The target is a helix-turn-helix transcriptional regulator from Bacilli.

Target sequence: MNKVLGYRKMLGITQQEMAQKLNIGIVAYRNKERGLNQFKEKEMIDILKIYTNKIPNLTLNDIFLDRNSHE

Starting nanobody, numbered sequentially along the chain: EVQLVESGGGLVKPGGSLRLSCAASGFTLSEDPMAWFRQAPGKEREFVSAILGDDRTNYADSVKGRFTISRDNAKNSLYLQMNSLRAEDTAVYYCAALPGGPSGDTILYWGQGTLVTVSS

Every structure here is a computed model, and every binding outcome is a prediction drawn from those models rather than a measurement.

Q: What happens with glutamate in place of Gly100, in the binder's CDR3?

A: The mutation is predicted to improve binding, and this mutant becomes the best design so far. Neither glycine nor glutamate keeps a steady contact with the target. The binder's Trp110 gains a contact with target Met10, so the effect may be indirect.

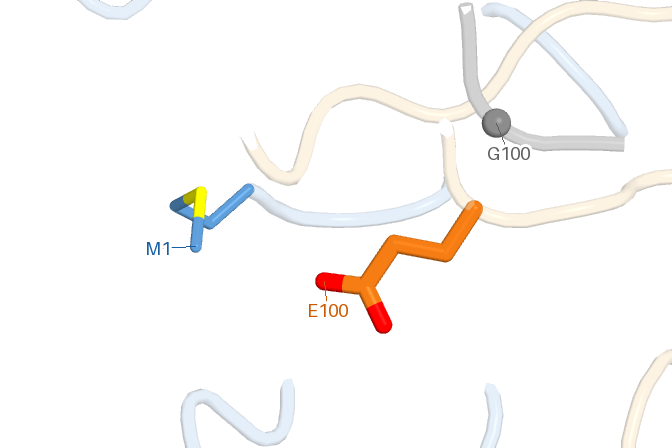
Glutamate (orange) in place of the binder's Gly100 (gray), with target Met1 (blue). Here and below, any dashes link polar atoms that lie close in one sampled model; the text follows the consensus of the predictions, so the two can differ.

Q: Keeping Glu100, what about aspartate in place of Gly53, in CDR2?

A: This is predicted to be deleterious, so glycine stays. Gly53 has no stable target contact and the mutant cannot be placed reliably, leaving the result unexplained by contacts. The loop may need glycine's flexibility, or the new charge may repel target Asp62.

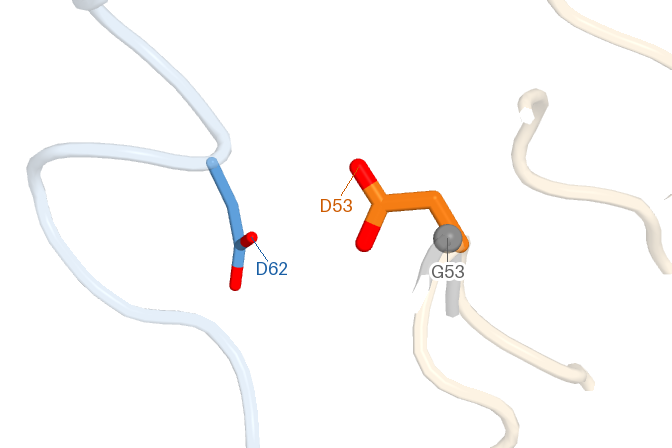
Aspartate in place of the binder's Gly53, with target Asp62.

Q: How does the binder fare with glutamine in place of Arg56, also in CDR2?

A: Binding is predicted to be severely impaired. Arginine forms a salt bridge with target Asp62 and a hydrogen bond to the backbone of target Asn57. Glutamine can donate hydrogen bonds but is shorter and uncharged, which may be why the mutant has no dependable modeled arrangement.

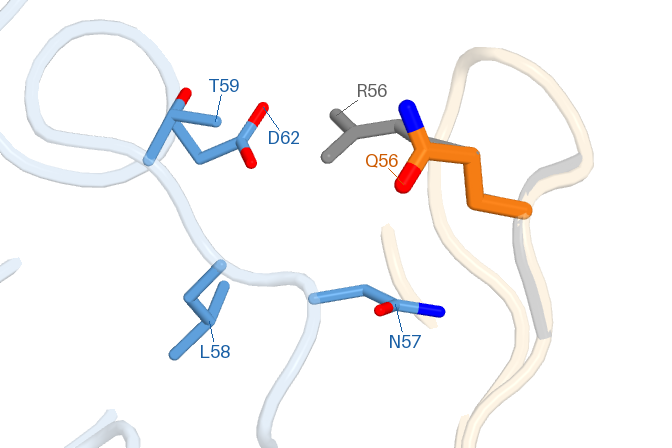
Glutamine in place of the binder's Arg56, laid onto the earlier design's pose, with target Asn57 and Asp62.

Q: And asparagine in place of Arg56?

A: This too is predicted to be strongly deleterious, and the complex is uncertain. Asparagine offers the same neutral amide with even less reach, so it cannot replace the salt bridge to target Asp62.

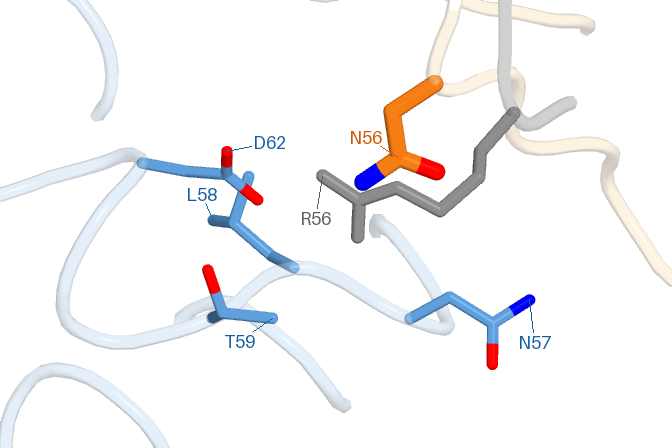
Asparagine in place of the binder's Arg56, with target Asn57 and Asp62.

Q: What does isoleucine in place of Leu108 do in CDR3?

A: It is predicted to impair binding. Leucine rests against Lys9 and Met10 on a target helix, while the mutant finds no convincing position. Isoleucine is similarly hydrophobic but branches nearer the backbone, suggesting that shape matters here.

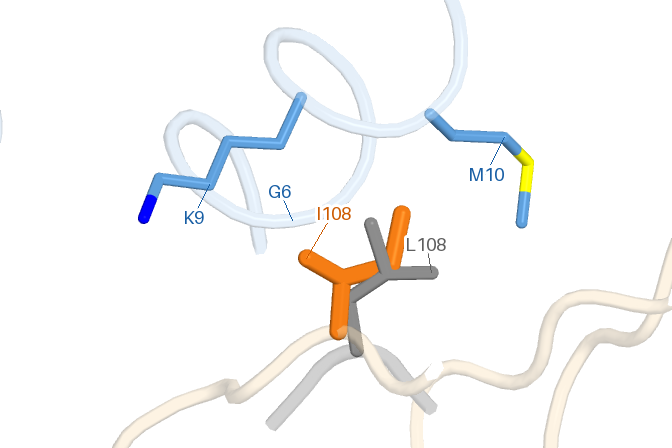
Isoleucine in place of the binder's Leu108, with target Lys9 and Met10.

Q: What about the same exchange elsewhere in CDR3, isoleucine in place of Leu98?

A: A large impairment of binding is predicted. Leucine lies across target Gly6, Tyr7 and Met10, where glycine's lack of a side chain allows a close approach to the helix. Moving the branch may spoil that fit, though the mutant's geometry is too uncertain to show it.

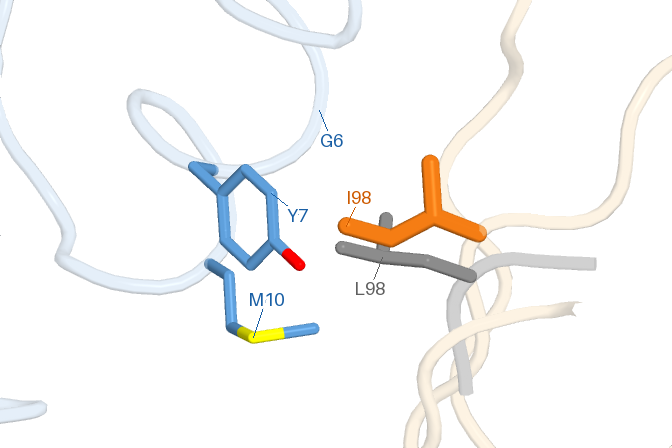
Isoleucine in place of the binder's Leu98, with target Gly6, Tyr7 and Met10.

Q: In CDR2, what follows from tyrosine in place of Arg56?

A: The mutation is predicted to be highly deleterious, and arginine stays. No reliable complex emerges. Tyrosine supplies bulk and a hydrogen-bond donor, but like both amides it lacks a positive charge, which points to the pairing with target Asp62 as the likely requirement.

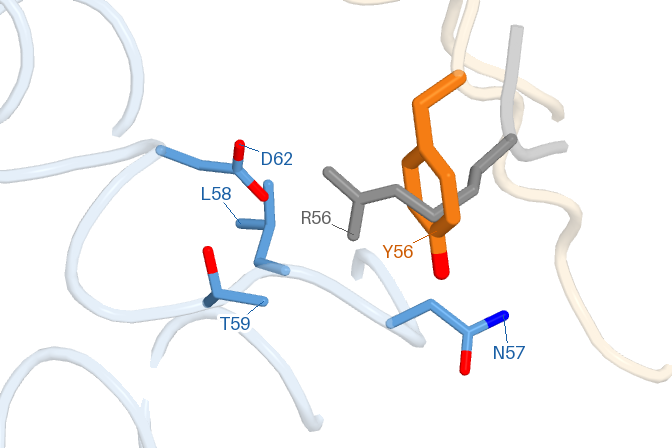
Tyrosine in place of the binder's Arg56, with target Asn57 and Asp62.

Q: Suppose CDR2 has alanine in place of Leu52. What then?

A: Alanine is predicted to impair binding. Leucine sits against target Leu58, and a lone methyl group probably leaves that hydrophobic contact unfilled. The mutant's own placement remains doubtful.

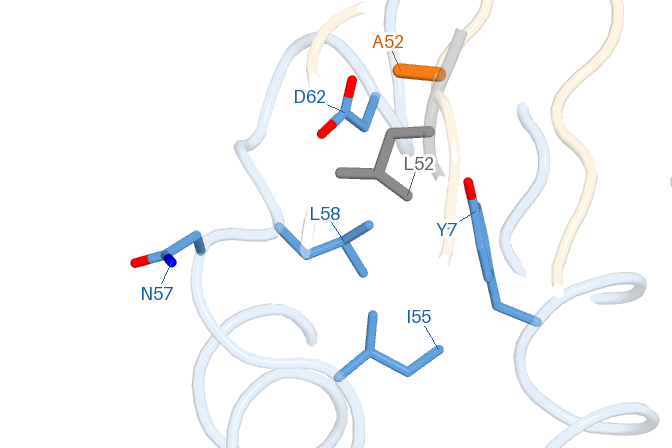
Alanine in place of the binder's Leu52, with target Tyr7, Leu58 and Asp62.

Q: What is the effect of glutamine in place of Leu108, in CDR3?

A: It is predicted to be severely deleterious, so leucine is retained. The mutant has no trustworthy pose. Putting a polar amide against target Met10 and the hydrocarbon stem of target Lys9 would cost it hydrogen bonds to water, which may explain why it fares worse than isoleucine.

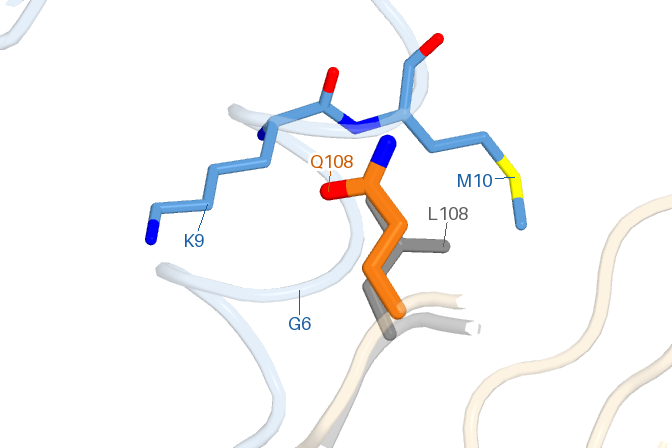
Glutamine in place of the binder's Leu108, with target Lys9 and Met10.

Q: How about leucine in place of Asn58, in CDR2?

A: This is predicted to improve binding greatly, and it joins Glu100 in the best design so far. Asparagine touches target Ile55, Pro56 and Asn57, and hydrogen-bonds to the backbone of that Asn57. Leucine gives up the bond and settles against the target's Asn57 and Leu58. Burying nonpolar surface on this loop appears to be worth more than a hydrogen bond that water can also supply.

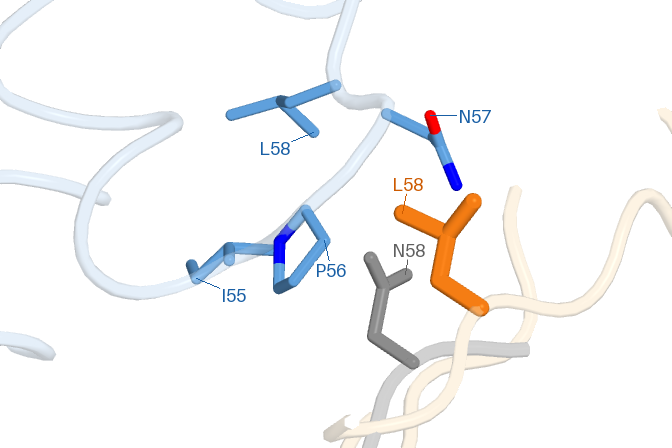
Leucine in place of the binder's Asn58, with target Ile55, Pro56, Asn57 and Leu58.

Q: What happens with arginine in place of the binder's new Leu58?

A: The prediction is a strongly deleterious change, and leucine stays. Leucine's contacts with the target's Asn57 and Leu58 give way to an uncertain complex. A long, charged side chain probably suits this partly hydrophobic patch poorly.

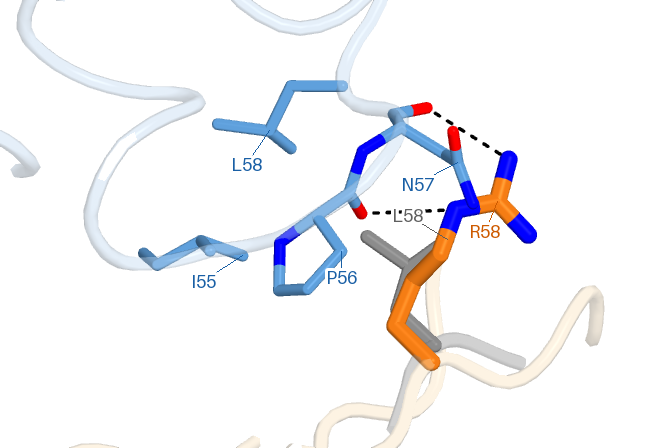
Arginine in place of the binder's Leu58, with the target's Asn57 and Leu58.

Q: Turning to CDR1, what does valine in place of Pro33 do?

A: It is predicted to be neutral, so proline remains. In the best design so far, proline contacts target Lys3, while valine touches both Lys3 and Tyr7 of the target. Either small nonpolar residue seems adequate, and an added contact need not bring a gain.

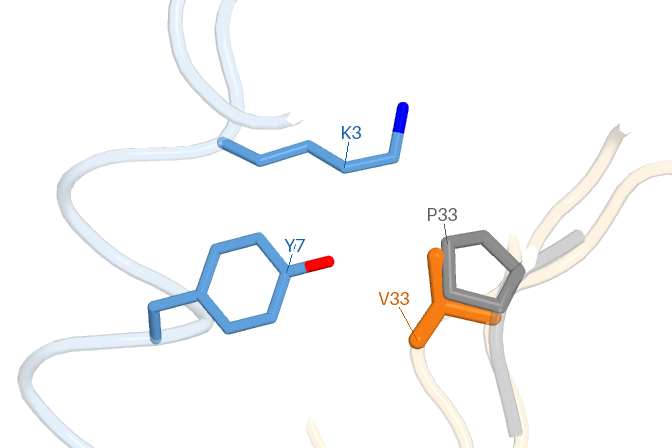
Valine in place of the binder's Pro33, with target Lys3 and Tyr7.

Q: And isoleucine in place of Leu52, in CDR2?

A: Predicted binding is essentially unchanged, and leucine is kept. Leucine now only grazes target Tyr7 and Asp62, whereas isoleucine leans on that aspartate. Together with the alanine mutant, made in an earlier design, this suggests that bulk matters more here than branching.

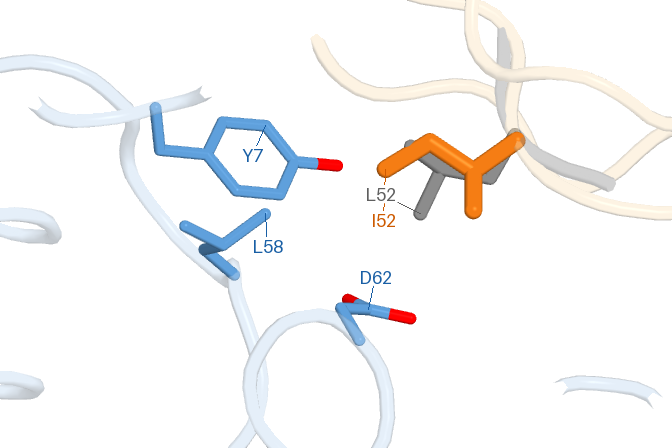
Isoleucine in place of the binder's Leu52, with target Tyr7, Leu58 and Asp62.

Q: What comes of asparagine in place of Leu98, in CDR3?

A: It is predicted to impair binding sharply. Leucine covers target Gly6, Tyr7 and Met10, and the mutant cannot be positioned with confidence. Asparagine branches at the same point but is polar, so this site seems to need leucine's hydrophobicity as well as its shape.

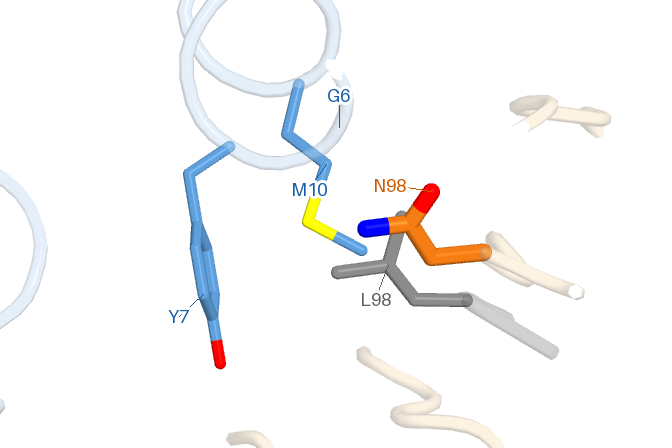
Asparagine in place of the binder's Leu98, with target Gly6, Tyr7 and Met10.

Q: How does threonine in place of Gly104, in the same loop, turn out?

A: The mutation is predicted to be neutral and is not carried forward. Both residues merely brush target Met1, so the added side chain apparently finds little to grip or collide with.

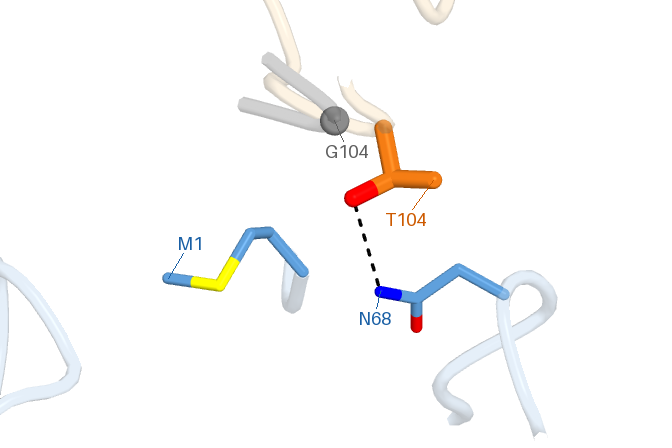
Threonine in place of the binder's Gly104, with target Met1 and Asn68.

Q: What about tyrosine in place of Thr106, also in CDR3?

A: Tyrosine is predicted to be highly beneficial, making this mutant the best design so far. Threonine only skims target Asn2, Lys3, Leu5 and Gly6. Tyrosine lies against target Met1 and Lys3, and the binder's Leu98 also gains contact with that lysine. The ring probably gives these long, flexible side chains a broad surface to rest on.

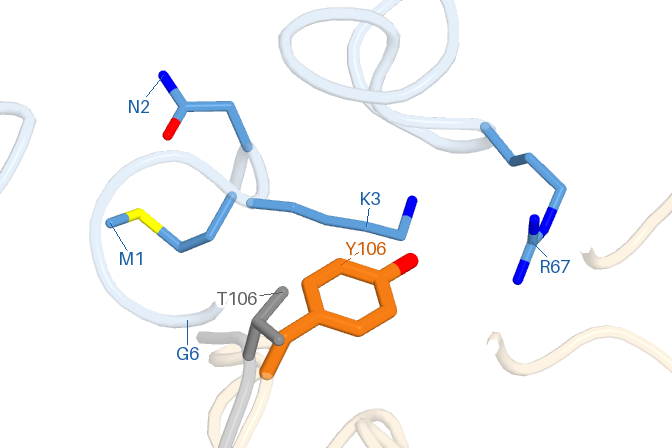
Tyrosine in place of the binder's Thr106, with target Met1, Asn2, Lys3 and Gly6.

Q: What happens with tryptophan in place of the binder's Tyr106?

A: Little change in binding is predicted, so tyrosine stays. Tryptophan keeps the contacts with target Met1 and Lys3, adds a hydrogen bond to that methionine's backbone and reaches target Arg67. Meanwhile, the binder's Phe47 loses contact with target Lys54. These changes may cancel, or one ring may already be enough.

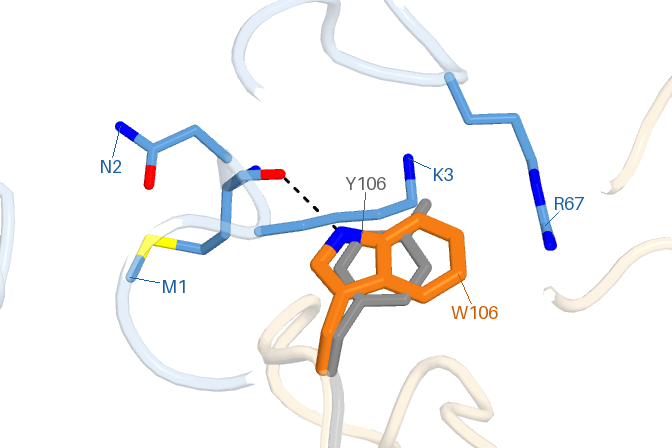
Tryptophan in place of the binder's Tyr106, with target Met1, Lys3 and Arg67.

Q: With Tyr106 present in the binder, what does asparagine in place of Leu98 do?

A: Once again it is predicted to be strongly deleterious. Leucine now contacts target Lys3, Gly6 and Tyr7, and the mutant yields no reliable complex. The tyrosine apparently cannot make up for a polar residue here.

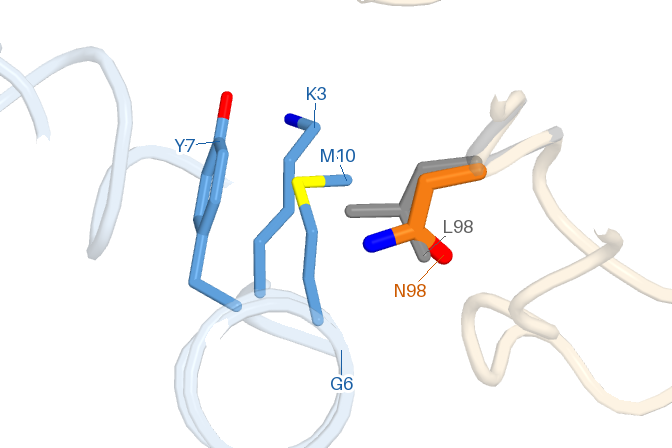
Asparagine in place of the binder's Leu98, laid onto the earlier design's pose, with target Lys3, Gly6, Tyr7 and Met10.

The best design overall has glutamate in place of Gly100, leucine in place of Asn58 and tyrosine in place of Thr106. It is predicted to bind far better than the starting nanobody.

Final sequence: EVQLVESGGGLVKPGGSLRLSCAASGFTLSEDPMAWFRQAPGKEREFVSAILGDDRTLYADSVKGRFTISRDNAKNSLYLQMNSLRAEDTAVYYCAALPEGPSGDYILYWGQGTLVTVSS

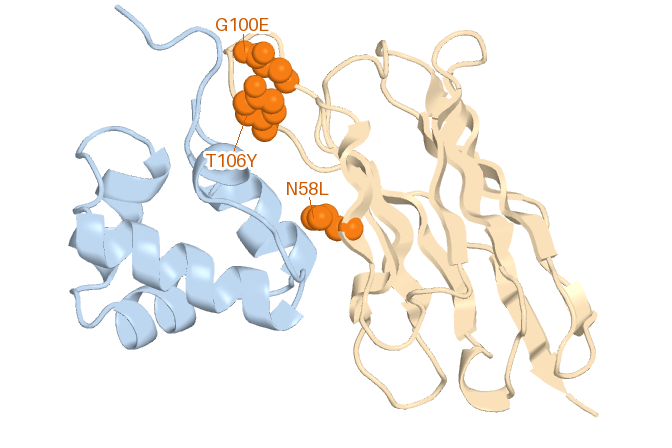
The whole final complex, with the target pale blue, the binder pale orange and the side chains that differ from the start as orange spheres.

Against the target helix bearing Gly6, Tyr7, Lys9 and Met10, the predictions favor leucine at binder positions 98 and 108. Against the target's stretch from Asn57 to Asp62, they favor a positively charged arginine at binder position 56 and a hydrophobic leucine at 58. Beside target Met1 and Lys3, they favor an aromatic residue at binder position 106, either tyrosine or tryptophan. Glutamate is preferred to glycine at binder position 100 for unclear reasons, as it ends up near the like charge of target Asp66.

Other contacts in the final model are untested by mutation. The binder's framework puts Phe37 against target Met10 and Leu11, Trp110 against target Met10, and Phe47 against target Lys54, Ile55 and Pro56. In CDR1, Glu31 and Asp32 form salt bridges with target Arg67.

The predictions leave room in the binder for valine at 33, isoleucine at 52 and threonine at 104. They argue against removing the charge at 56, introducing arginine at 58 or aspartate at 53, shrinking 52 to alanine, and replacing the leucines at 98 and 108 with a polar amide or even isoleucine.